# Mutational analysis of a minibinder against a CMP/dCMP-type deaminase domain protein

The target is a CMP/dCMP-type deaminase domain-containing protein from the Microgenomates group. Enzymes of this family typically remove an amino group from cytosine-containing nucleotides.

Target sequence: MTNEEYMALAIKEADMAAAEGQKPFGVVVVDTDGNIVWKDHDRVRECHDPTAHGEVNAIRYLCRKMKTLSLSGFTFYTTSEPCPTCFSAMLKANVSRVIYGAKTIETASLPIPIEELNVRAKRPIQIVGGIFAKEALEQRNRLIAR

The site lies mainly on helical residues of the target, from Glu4 to Asp15 and from Lys134 to Arg142, with Lys39 on a strand and Met1, Thr2, Gly34, Asn35 and Phe132 in loops. A greasy patch (Ala8, Leu9, Ile11, Phe132) is ringed by charge, acidic at Glu4, Glu5, Asp15, Glu135 and Glu138 and basic at Lys12, Lys39, Lys134 and Arg142.

The binder is an 81-residue minibinder.

Starting binder sequence: HLSEKERREENAKKMERRIKDLLKRVDKAENMSEKEKERVREVLLAIEYLSERFGGDSESSKSIERLFERLKERFDKIANQ

Backbone model:
Amino acid sequence: MTNEEYMALAIKEADMAAAEGQKPFGVVVVDTDGNIVWKDHDRVRECHDPTAHGEVNAIRYLCRKMKTLSLSGFTFYTTSEPCPTCFSAMLKANVSRVIYGAKTIETASLPIPIEELNVRAKRPIQIVGGIFAKEALEQRNRLIAR
Amino acid sequence: HLSEKERREENAKKMERRIKDLLKRVDKAENMSEKEKERVREVLLAIEYLSERFGGDSESSKSIERLFERLKERFDKIANQ
């Protein structure tokens, strides 16, 4: 499957998040063989946990299931650019790639591009942005305003 | 000529028919595991979603079309083996 195919799945996941009363942030995680091992969305309201973002939830689940501290070789597809909390978690988990759609919003609590954080990383993550960026941005803007 | 809304609806209908036809071929494919078939079905449903929401925009429509054609080409290669 291509980056565009995985991002399309993440965009559909973000739609499901909004239907459940969560923010429209979708996440798809792919292992070294291209298998989808996780699809989820933001659960901040549901869990009463401001760190319960889809990315952090995926890291917690996969590391526990596989009994590992490392997700080396794994790729995260996110409809929105990971926030600094989530990107830091990805660095700690040795995630290899992140592919994102829309850039972070200016009103985010810490609107720092992950590319800037990655420059400081001792083990940088491969970052590709802008996959279905227009569609992810329009979806986010429409659904957040609800 | 057609309005933007009418173009979106026409494009979505055309894409829906193409997705339906490819899904029938996926269901009949003997060279693919059920896991592989389900992955193709999931992507096709996501393409349908994108087409219904964004198919009226010229740039988005081109990207969605490209996505569908790449998926179809990959499926055709597998089905011909």

Its second helix supplies Arg39, Glu42, Val43, Ala46, Tyr49, Leu50, Arg53 and Phe54; Asp57 sits in the following loop, and Ser60, Leu67 and Arg74 lie on the third helix. Both the structures and the binding results described here are computed from models of the two proteins together; none is a measurement.

## 1. Mutations at positions 49, 57 and 67

The first variant combines tyrosine 49 to arginine, aspartate 57 to glutamine and leucine 67 to glycine. In the starting binder, Tyr49 packs against target Ile11 and Asp15 and hydrogen-bonds to Asp15 and Gln139. Asp57 forms a salt bridge with target Lys134, and Leu67 covers target Glu4, Glu5 and Phe132. Under these three mutations, the interface with the target is predicted to become much weaker, so the starting design is retained. The model gives no reliable placement for the new side chains. A likely contributor is the loss of nonpolar bulk at position 67, since glycine has no side chain to cover Phe132.

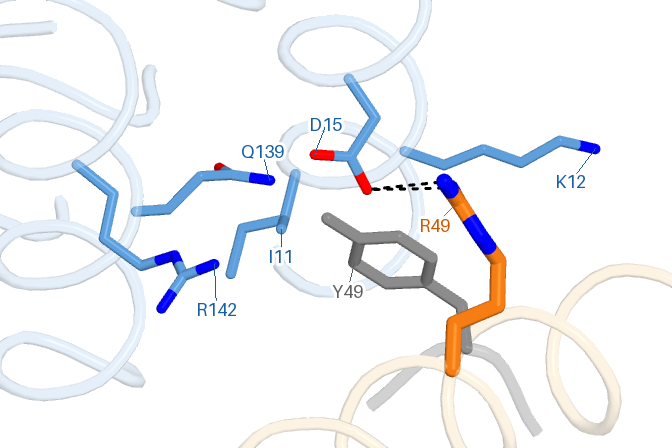
Tyrosine 49 to arginine, with the old side chain in gray, the new one in orange and target residues Ile11, Lys12, Asp15, Gln139 and Arg142 in blue. Only one of the repeated predictions is pictured each time, with dashes for its possible hydrogen bonds; the text goes by what most predictions agree on, which may be fewer bonds.

## 2. Mutations at positions 39, 54 and 59

This variant carries arginine 39 to glutamate, phenylalanine 54 to histidine and glutamate 59 to tyrosine. Arg39 rests on target Met1 and hydrogen-bonds to the backbone of Gly34; Phe54 packs against target Glu135 and Glu138; Glu59 makes only slight contact with Lys134. With the three changes in the binder, predicted affinity for the target falls, and the starting design stays in place. Glu39 keeps Met1 but loses the hydrogen bond. His54 keeps both glutamates and adds a hydrogen bond to Glu138, Tyr59 now packs against Lys134, and Leu50 gains Glu135. These contacts, mostly kept or improved, do not explain the decline.

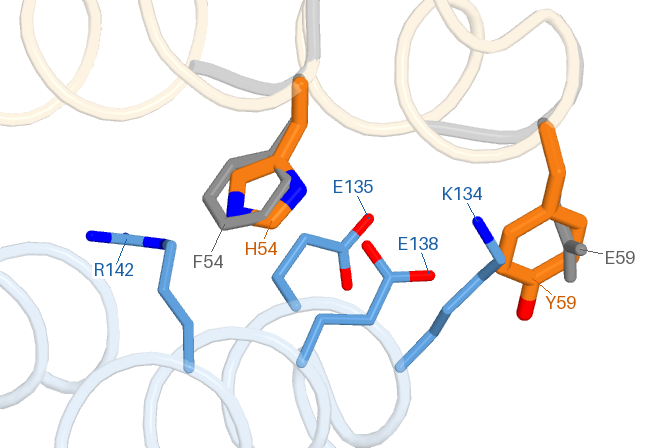
Phenylalanine 54 to histidine and glutamate 59 to tyrosine, shown with target residues Lys134, Glu135, Glu138 and Arg142.

## 3. Mutations at positions 50, 54 and 57

Here leucine 50 to glutamate, phenylalanine 54 to glutamine and aspartate 57 to glutamate are combined. Leu50 is buried against target Ala8, Ile11 and Phe132, Phe54 lies on Glu135 and Glu138, and Asp57 pairs with Lys134. This triple mutant is predicted to grip the target far less tightly, and the starting design remains the best. Again the model yields no dependable position for the altered residues. The probable difficulty is glutamate 50, which would bring a charge to a nonpolar patch.

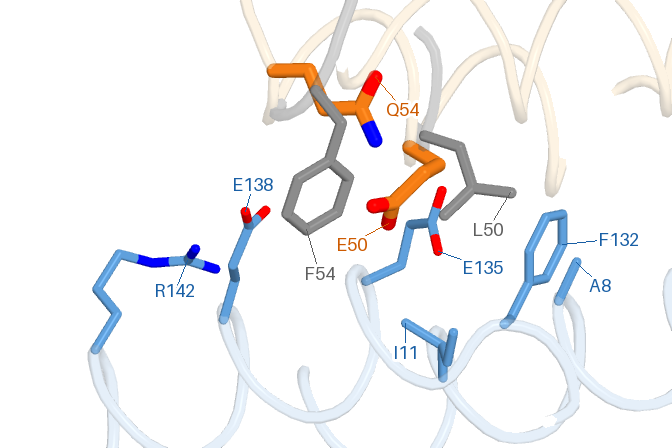
Leucine 50 to glutamate and phenylalanine 54 to glutamine, shown with target residues Ala8, Ile11, Phe132, Glu135, Glu138 and Arg142.

## 4. Mutations at positions 42 and 63

Two mutations are made: glutamate 42 to aspartate and serine 63 to arginine. Glu42 forms a salt bridge with target Lys39, while Ser63, on the third helix, only grazes Phe132. The variant's predicted binding outperforms the running best, and both mutations are carried forward. Asp42 preserves the bridge to Lys39. Arg63 packs against Phe132 and forms a salt bridge with Glu135, and Arg39 now hydrogen-bonds to Asn35. The added charge pair at position 63 is a reasonable explanation, although the two mutations are not separated.

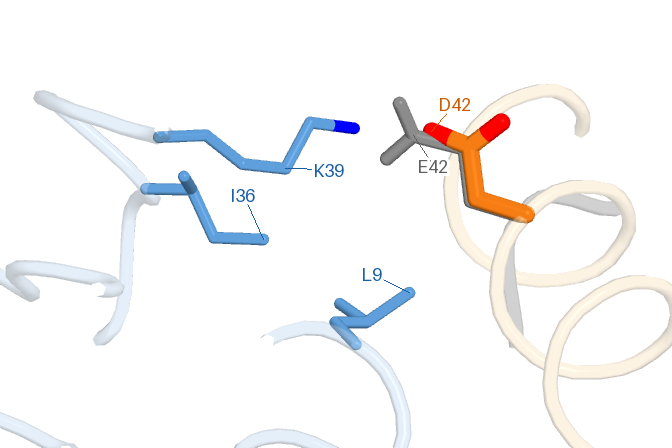
Glutamate 42 to aspartate, shown with target residues Leu9, Ile36 and Lys39.

## 5. Mutations at positions 50 and 71

Leucine 50 to phenylalanine is joined by leucine 71 to valine. Leu50 fills the patch formed by target Ala8, Ile11 and Phe132; Leu71 touches Glu5 only lightly. Under this pair of mutations, the interface is predicted to become weaker, and the best design so far is unchanged. Phe50 retains all three contacts and adds Glu135, and Val71 packs against Glu5. Elsewhere, however, Tyr49 loses Ile11 and Ser60 loses its packing on Glu135. The larger ring at position 50 may crowd its neighbors.

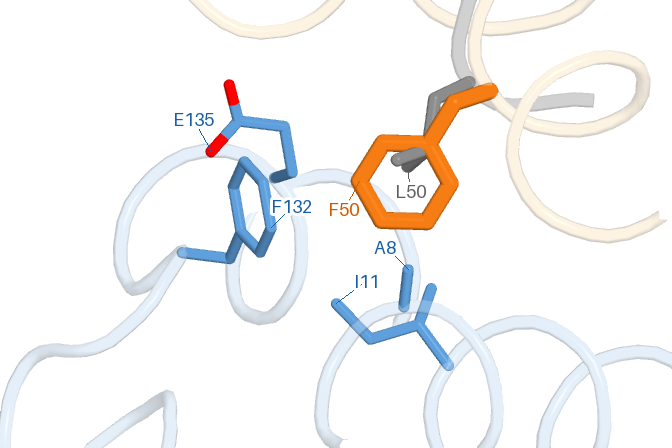
Leucine 50 to phenylalanine, shown with target residues Ala8, Ile11, Phe132 and Glu135.

## 6. Mutations at positions 45, 53 and 67

This variant contains leucine 45 to aspartate, arginine 53 to glutamine and leucine 67 to valine. Leu45 scarcely meets target Lys12, Arg53 sits close to the like-charged Arg142, and Leu67 packs against Glu4, Glu5 and Phe132. With these mutations in the binder, predicted affinity for the target rises, and all three join the best design so far. Asp45 and Gln53 make only slight contact with Lys12 and Arg142 respectively, while Val67 keeps Glu4 and Phe132 but not Glu5. Relief of the repulsion between Arg53 and Arg142 may help, though the mutations were made together.

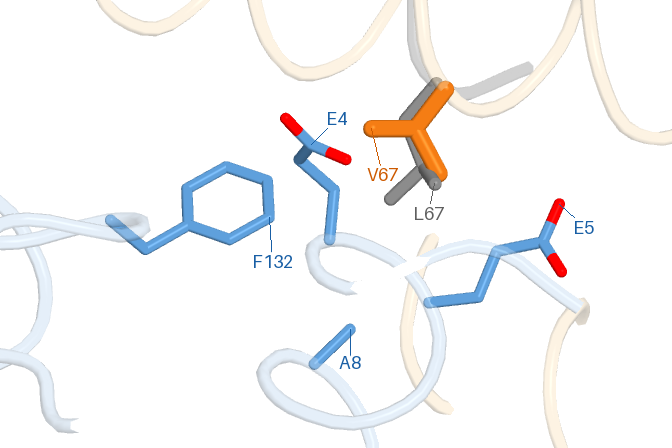
Leucine 67 to valine, shown with target residues Glu4, Glu5, Ala8 and Phe132.

## 7. Mutations at positions 46, 49 and 54

The mutations are alanine 46 to leucine, tyrosine 49 to phenylalanine and phenylalanine 54 to tyrosine. Ala46 packs against target Ala8 and Leu9, Tyr49 combines packing on Ile11 and Asp15 with hydrogen bonds to Asp15 and Gln139, and Phe54 covers Glu135. This form of the binder is predicted to grip the target less tightly, so none of the three is kept. Leu46 and Phe49 both reach Lys12, and Tyr54 hydrogen-bonds to the backbone of Glu135. Against this, Arg39 loses Met1, Val43 loses Leu9 and Asp42 loses its salt bridge with Lys39. Phe49 also lacks the hydroxyl group needed for the tyrosine's hydrogen bonds, a plausible part of the cost.

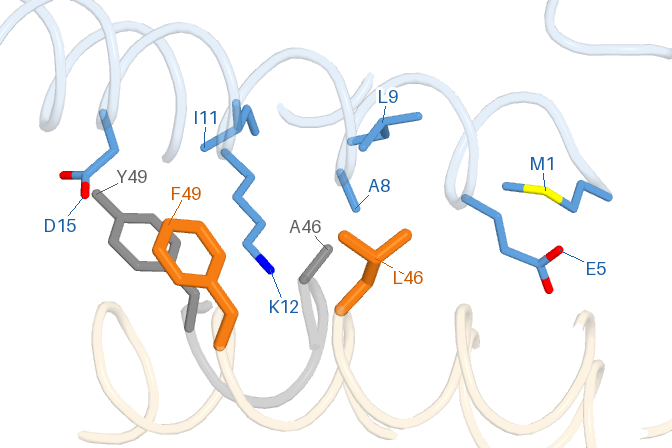
Tyrosine 49 to phenylalanine and alanine 46 to leucine, shown with target residues Met1, Glu5, Ala8, Leu9, Ile11, Lys12 and Asp15.

## 8. Mutations at positions 49, 64 and 67

Tyrosine 49 to histidine, isoleucine 64 to valine and valine 67 to glutamate are introduced together. Tyr49 has the contacts described above, Ile64 brushes target Phe132, and Val67 packs against Glu4 and Phe132. The variant's predicted binding falls far short of the running best, which stands. His49 keeps Asp15 and meets Lys12, but loses Ile11 and the hydrogen bond to Gln139; Val64 has no lasting contact. Glu67 still packs against Glu4 and Phe132, yet its negative charge lies near both Glu4 and Glu5, and that repulsion probably contributes.

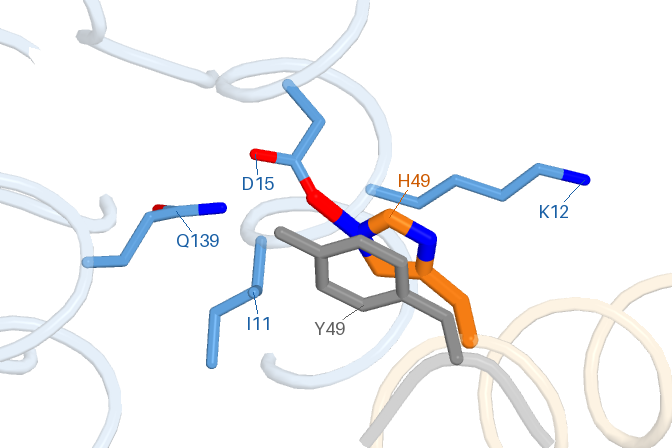
Tyrosine 49 to histidine, shown with target residues Ile11, Lys12, Asp15 and Gln139.

## 9. Mutations at positions 45, 50 and 74

This variant has aspartate 45 to glutamate, leucine 50 to alanine and arginine 74 to leucine. Asp45 lies at the edge of target Lys12, Leu50 packs against Ala8, Ile11 and Phe132, and Arg74 rests on Met1 while forming a salt bridge with Glu5. Under these mutations, the interface is predicted to become weaker, and the best design so far is retained. Glu45 gains a salt bridge with Lys12, and Arg39, Phe54 and Val67 each gain a contact. Ala50, however, has no steady contact, and Leu74 barely reaches Met1. The short alanine probably leaves the greasy patch poorly covered.

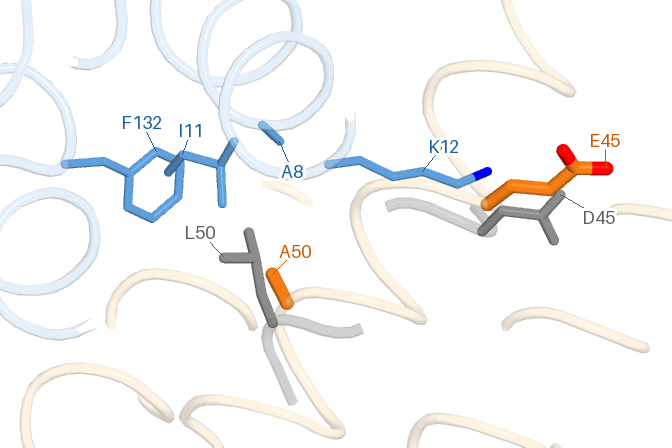
Leucine 50 to alanine and aspartate 45 to glutamate, shown with target residues Ala8, Ile11, Lys12 and Phe132.

## 10. Mutations at positions 54 and 74

Phenylalanine 54 to threonine is paired with arginine 74 to isoleucine. Phe54 packs against target Glu135, and Arg74 contacts Met1 and bridges to Glu5. With both mutations in place, predicted affinity for the target falls, and neither is adopted. Thr54 retains only a faint contact with Glu135 and Ile74 none that persists, although Leu50 gains Glu135 and Arg70 gains Thr2. The loss of aromatic bulk and of a positive charge are both plausible causes, which this variant cannot separate.

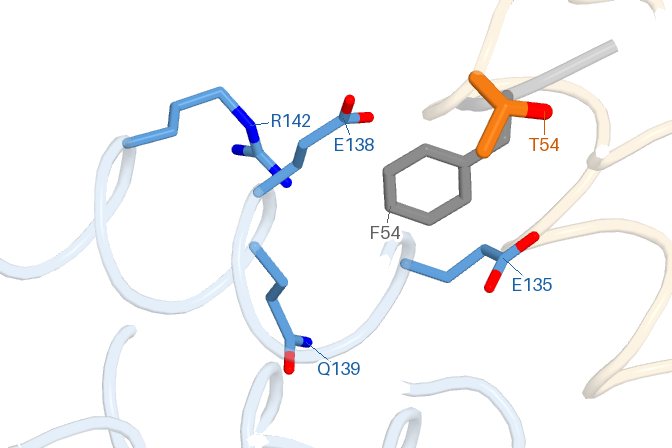
Phenylalanine 54 to threonine, shown with target residues Glu135, Glu138, Gln139 and Arg142.

## 11. Mutations at positions 53, 54 and 63

The combination is glutamine 53 to leucine, phenylalanine 54 to isoleucine and arginine 63 to glutamine. Gln53 only skims target Arg142, Phe54 packs against Glu135, and Arg63 packs against Phe132 and bridges to Glu135. This form is predicted to grip the target less tightly, leaving the best design so far as it was. Leu53 packs against Glu135, Gln139 and Arg142, and its backbone hydrogen-bonds to Arg142; Ile54 and Leu50 also lie on Glu135. Gln63 keeps Phe132 but, being uncharged, cannot maintain the salt bridge, which may outweigh the gains.

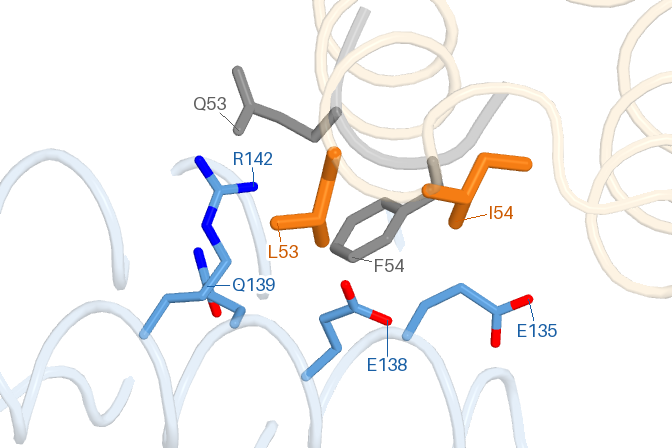
Glutamine 53 to leucine and phenylalanine 54 to isoleucine, shown with target residues Glu135, Glu138, Gln139 and Arg142.

## 12. Mutations at positions 45 and 74

Aspartate 45 to serine accompanies arginine 74 to leucine. Asp45 is marginal to target Lys12; Arg74 packs against Met1 and forms its salt bridge with Glu5. The variant's predicted binding underperforms the running best, and both mutations are dropped. Ser45 gains a hydrogen bond to Lys12 and Val67 gains Glu5, but Leu74 keeps only a trace of contact with Met1. The likelier cause is the lost charge pair with Glu5, since the contact at position 45 improves.

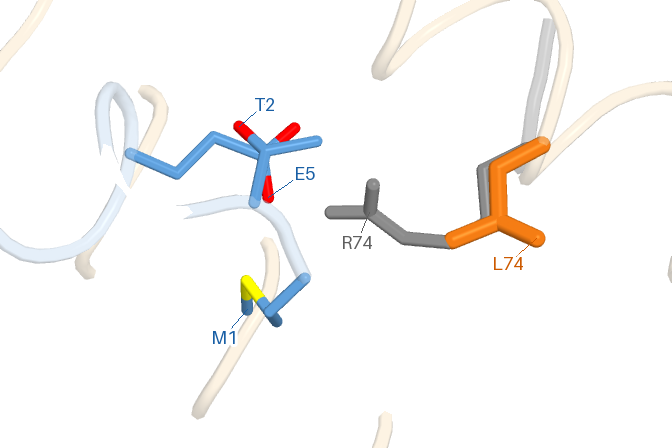
Arginine 74 to leucine, shown with target residues Met1, Thr2 and Glu5.

## 13. Mutations at positions 54, 63 and 74

Three mutations are combined: phenylalanine 54 to glutamine, arginine 63 to phenylalanine and arginine 74 to phenylalanine. Phe54 covers target Glu135, Arg63 holds Phe132 and Glu135, and Arg74 holds Met1 and Glu5. Under this set, the interface is predicted to become much weaker, and the best design so far remains. Phe63 packs broadly against Ala8, Ile11, Phe132 and Glu135, and Phe74 keeps Met1, but Gln54 only grazes Arg142. Tyr49 also loses Ile11 and its hydrogen bond to Gln139. Neither new phenylalanine can replace an arginine's salt bridge, a probable part of the loss.

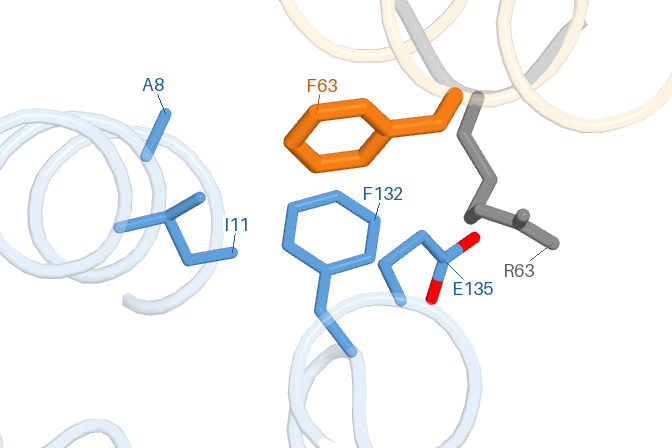
Arginine 63 to phenylalanine, with the old binder laid onto the new pose and target residues Ala8, Ile11, Phe132 and Glu135.

## 14. Mutations at positions 56 and 73

Glycine 56 to histidine, in the loop, is combined with glutamate 73 to alanine, on the third helix. Neither original residue has a steady contact with the target. With both mutations in the binder, predicted affinity for the target holds at about the same level, and the best design so far is not replaced. The new residues also lack steady contacts, although Ala46 gains Lys12. The small effect is consistent with positions that lie outside the interface.

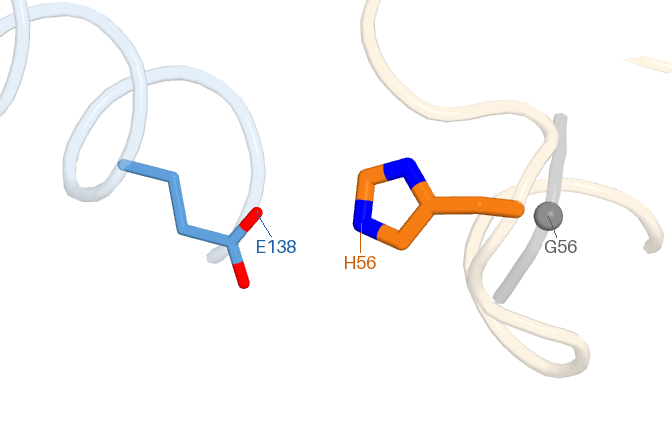
Glycine 56 to histidine, shown with target residue Glu138.

## 15. Mutations at positions 56 and 71

Glycine 56 to histidine appears again, now with leucine 71 to alanine. Gly56 has no steady contact, and Leu71 touches target Glu5 only slightly. This form of the binder is predicted to grip the target about as tightly as before, and the best design so far is kept. His56 remains without a contact, Ala71 retains the same faint touch on Glu5, and Val67 gains Glu5. Leucine's extra bulk at position 71 apparently adds little.

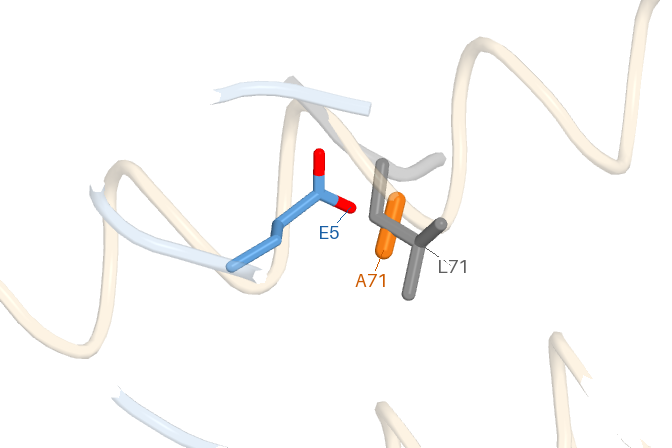
Leucine 71 to alanine, shown with target residue Glu5.

## 16. Mutations at positions 39 and 45

Arginine 39 to isoleucine is made with aspartate 45 to glutamine. Arg39 packs against target Met1 and hydrogen-bonds to Asn35, while Asp45 stays marginal to Lys12. The variant's predicted binding roughly parallels the running best, which is left unchanged. Ile39 keeps Met1 but gives up the hydrogen bond; Gln45 is as marginal as Asp45, and Ala46 gains Lys12. Nonpolar contact with Met1 may be most of what position 39 provides.

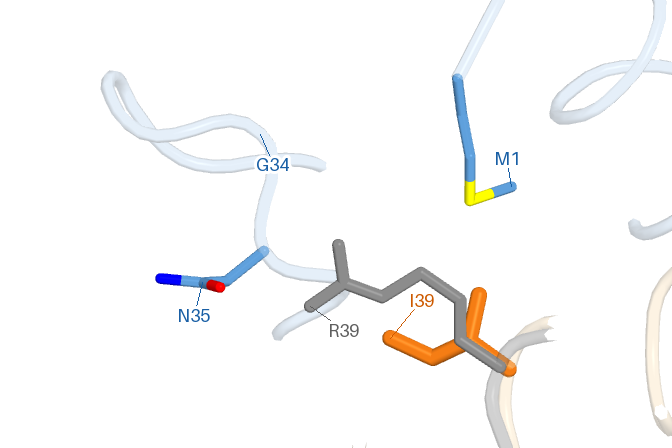
Arginine 39 to isoleucine, shown with target residues Met1, Gly34 and Asn35.

## 17. Mutations at positions 11, 39 and 67

This variant combines asparagine 11 to isoleucine, arginine 39 to valine and valine 67 to alanine. Asn11, on the first helix, has no steady contact with the target; Arg39 meets Met1 and Asn35, and Val67 packs against Glu4 and Phe132. Under the three mutations, the interface is predicted to become neither clearly stronger nor clearly weaker, and the best design so far stays. Ile11 of the binder makes no steady contact, Val39 keeps Met1, and Ala67 lightly touches Glu4, Glu5 and Phe132. A small nonpolar residue at position 67 thus seems sufficient.

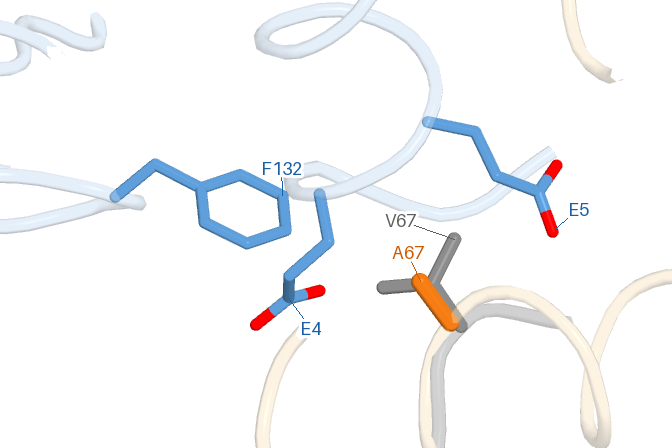
Valine 67 to alanine, shown with target residues Glu4, Glu5 and Phe132.

## 18. Mutations at positions 39 and 57

Arginine 39 to threonine is joined by aspartate 57 to alanine. Arg39 contacts target Met1 and Asn35, and Asp57 forms the salt bridge with Lys134. With this pair in the binder, predicted affinity for the target holds about level, and neither mutation is carried forward. Thr39 still packs against Met1, whereas Ala57 has no steady contact. Arg70 also loses a salt bridge with Glu4, while Leu71 gains packing on Glu5. The contacts alone do not show why losing two salt bridges costs so little.

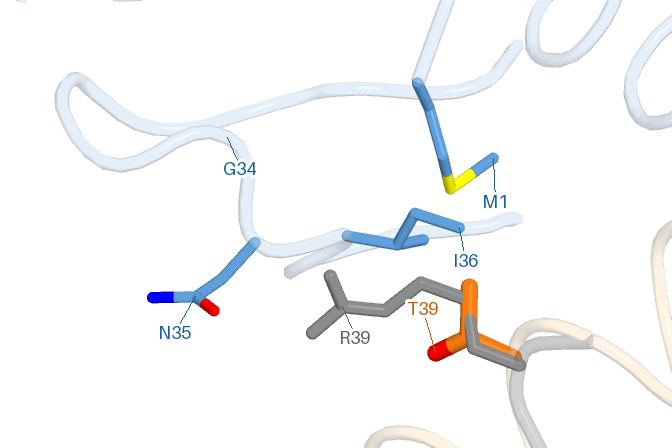
Arginine 39 to threonine, shown with target residues Met1, Gly34, Asn35 and Ile36.

## 19. Mutations at positions 43, 57 and 71

The mutations are valine 43 to tyrosine, aspartate 57 to tryptophan and leucine 71 to aspartate. Val43 packs against target Met1, Glu5 and Leu9, Asp57 pairs with Lys134, and Leu71 lightly touches Glu5. This form of the binder is predicted to grip the target far less tightly, and the best design so far is retained. Tyr43 gains Ile36 but loses Glu5, Trp57 finds no steady contact, and Arg39 loses Met1. Asp71 places a negative charge near Glu5, and this repulsion is one likely contributor.

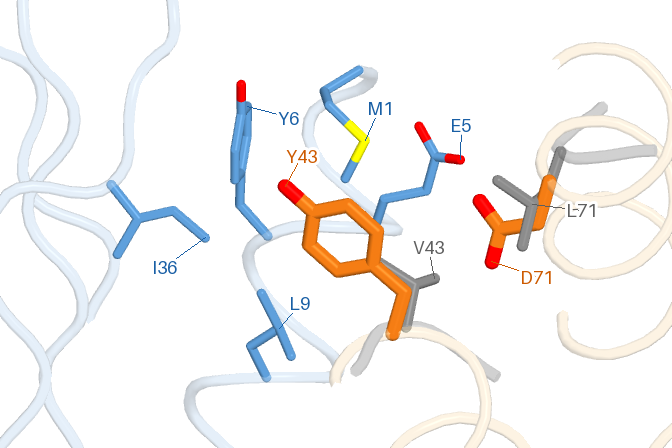
Valine 43 to tyrosine and leucine 71 to aspartate, shown with target residues Met1, Glu5, Tyr6, Leu9 and Ile36.

## The final design

The overall best design is the one reached with the sixth variant. It differs from the starting binder by glutamate 42 to aspartate, leucine 45 to aspartate, arginine 53 to glutamine, serine 63 to arginine and leucine 67 to valine, and is predicted to bind better than the start.

Final binder sequence: HLSEKERREENAKKMERRIKDLLKRVDKAENMSEKEKERVRDVLDAIEYLSEQFGGDSESSKRIERVFERLKERFDKIANQ

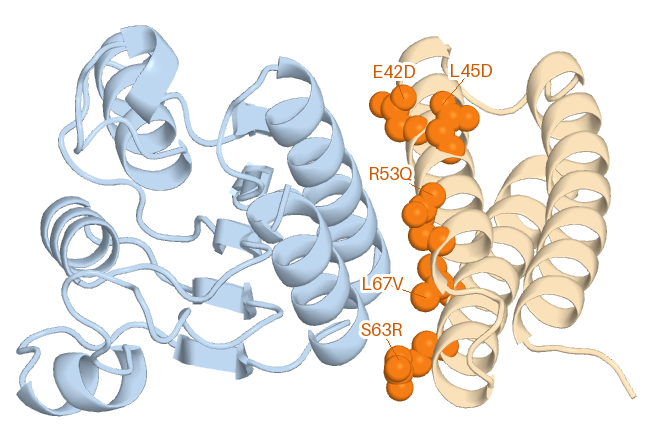
The whole final complex, with the target in pale blue, the binder in pale orange and the side chains that differ from the start as orange spheres.

## What this target wants from a binder

The predictions favor a nonpolar core flanked by matched charges. At the center, binder position 50 is best left as leucine, facing target Ala8, Ile11 and Phe132: glutamate, phenylalanine and alanine all appear in weaker variants, though always with other mutations. Tyrosine is favored at position 49, where it can both pack and hydrogen-bond to Asp15 and Gln139; arginine, phenylalanine and histidine each accompany a loss. Phenylalanine is likewise favored at position 54, beside Glu135, since none of its tested replacements appears in a variant that keeps pace.

Around this core, the acidic residues of the target call for positive partners. Arginine 74, opposite Glu5, is missing from four weaker variants, and arginine 63, opposite Glu135, enters with a gain and is absent from two weaker variants. Aspartate 42 faces Lys39 and belongs to the same improvement as arginine 63. None of these effects is fully isolated.

Other positions are more forgiving. Position 39 accepts isoleucine, valine or threonine that still covers Met1, position 67 accepts valine or alanine, and position 71 accepts alanine. Position 57 can apparently lose its salt bridge with Lys134. Positions 11, 56 and 73 lie outside the steady contacts and offer little leverage as tested.

What the predictions advise against is negative charge near Glu4 and Glu5, as with glutamate 67 or aspartate 71, charge against the greasy patch at position 50, and tyrosine in place of the compact valine 43. Each of these was tested only in combination, so they remain cautions rather than settled rules.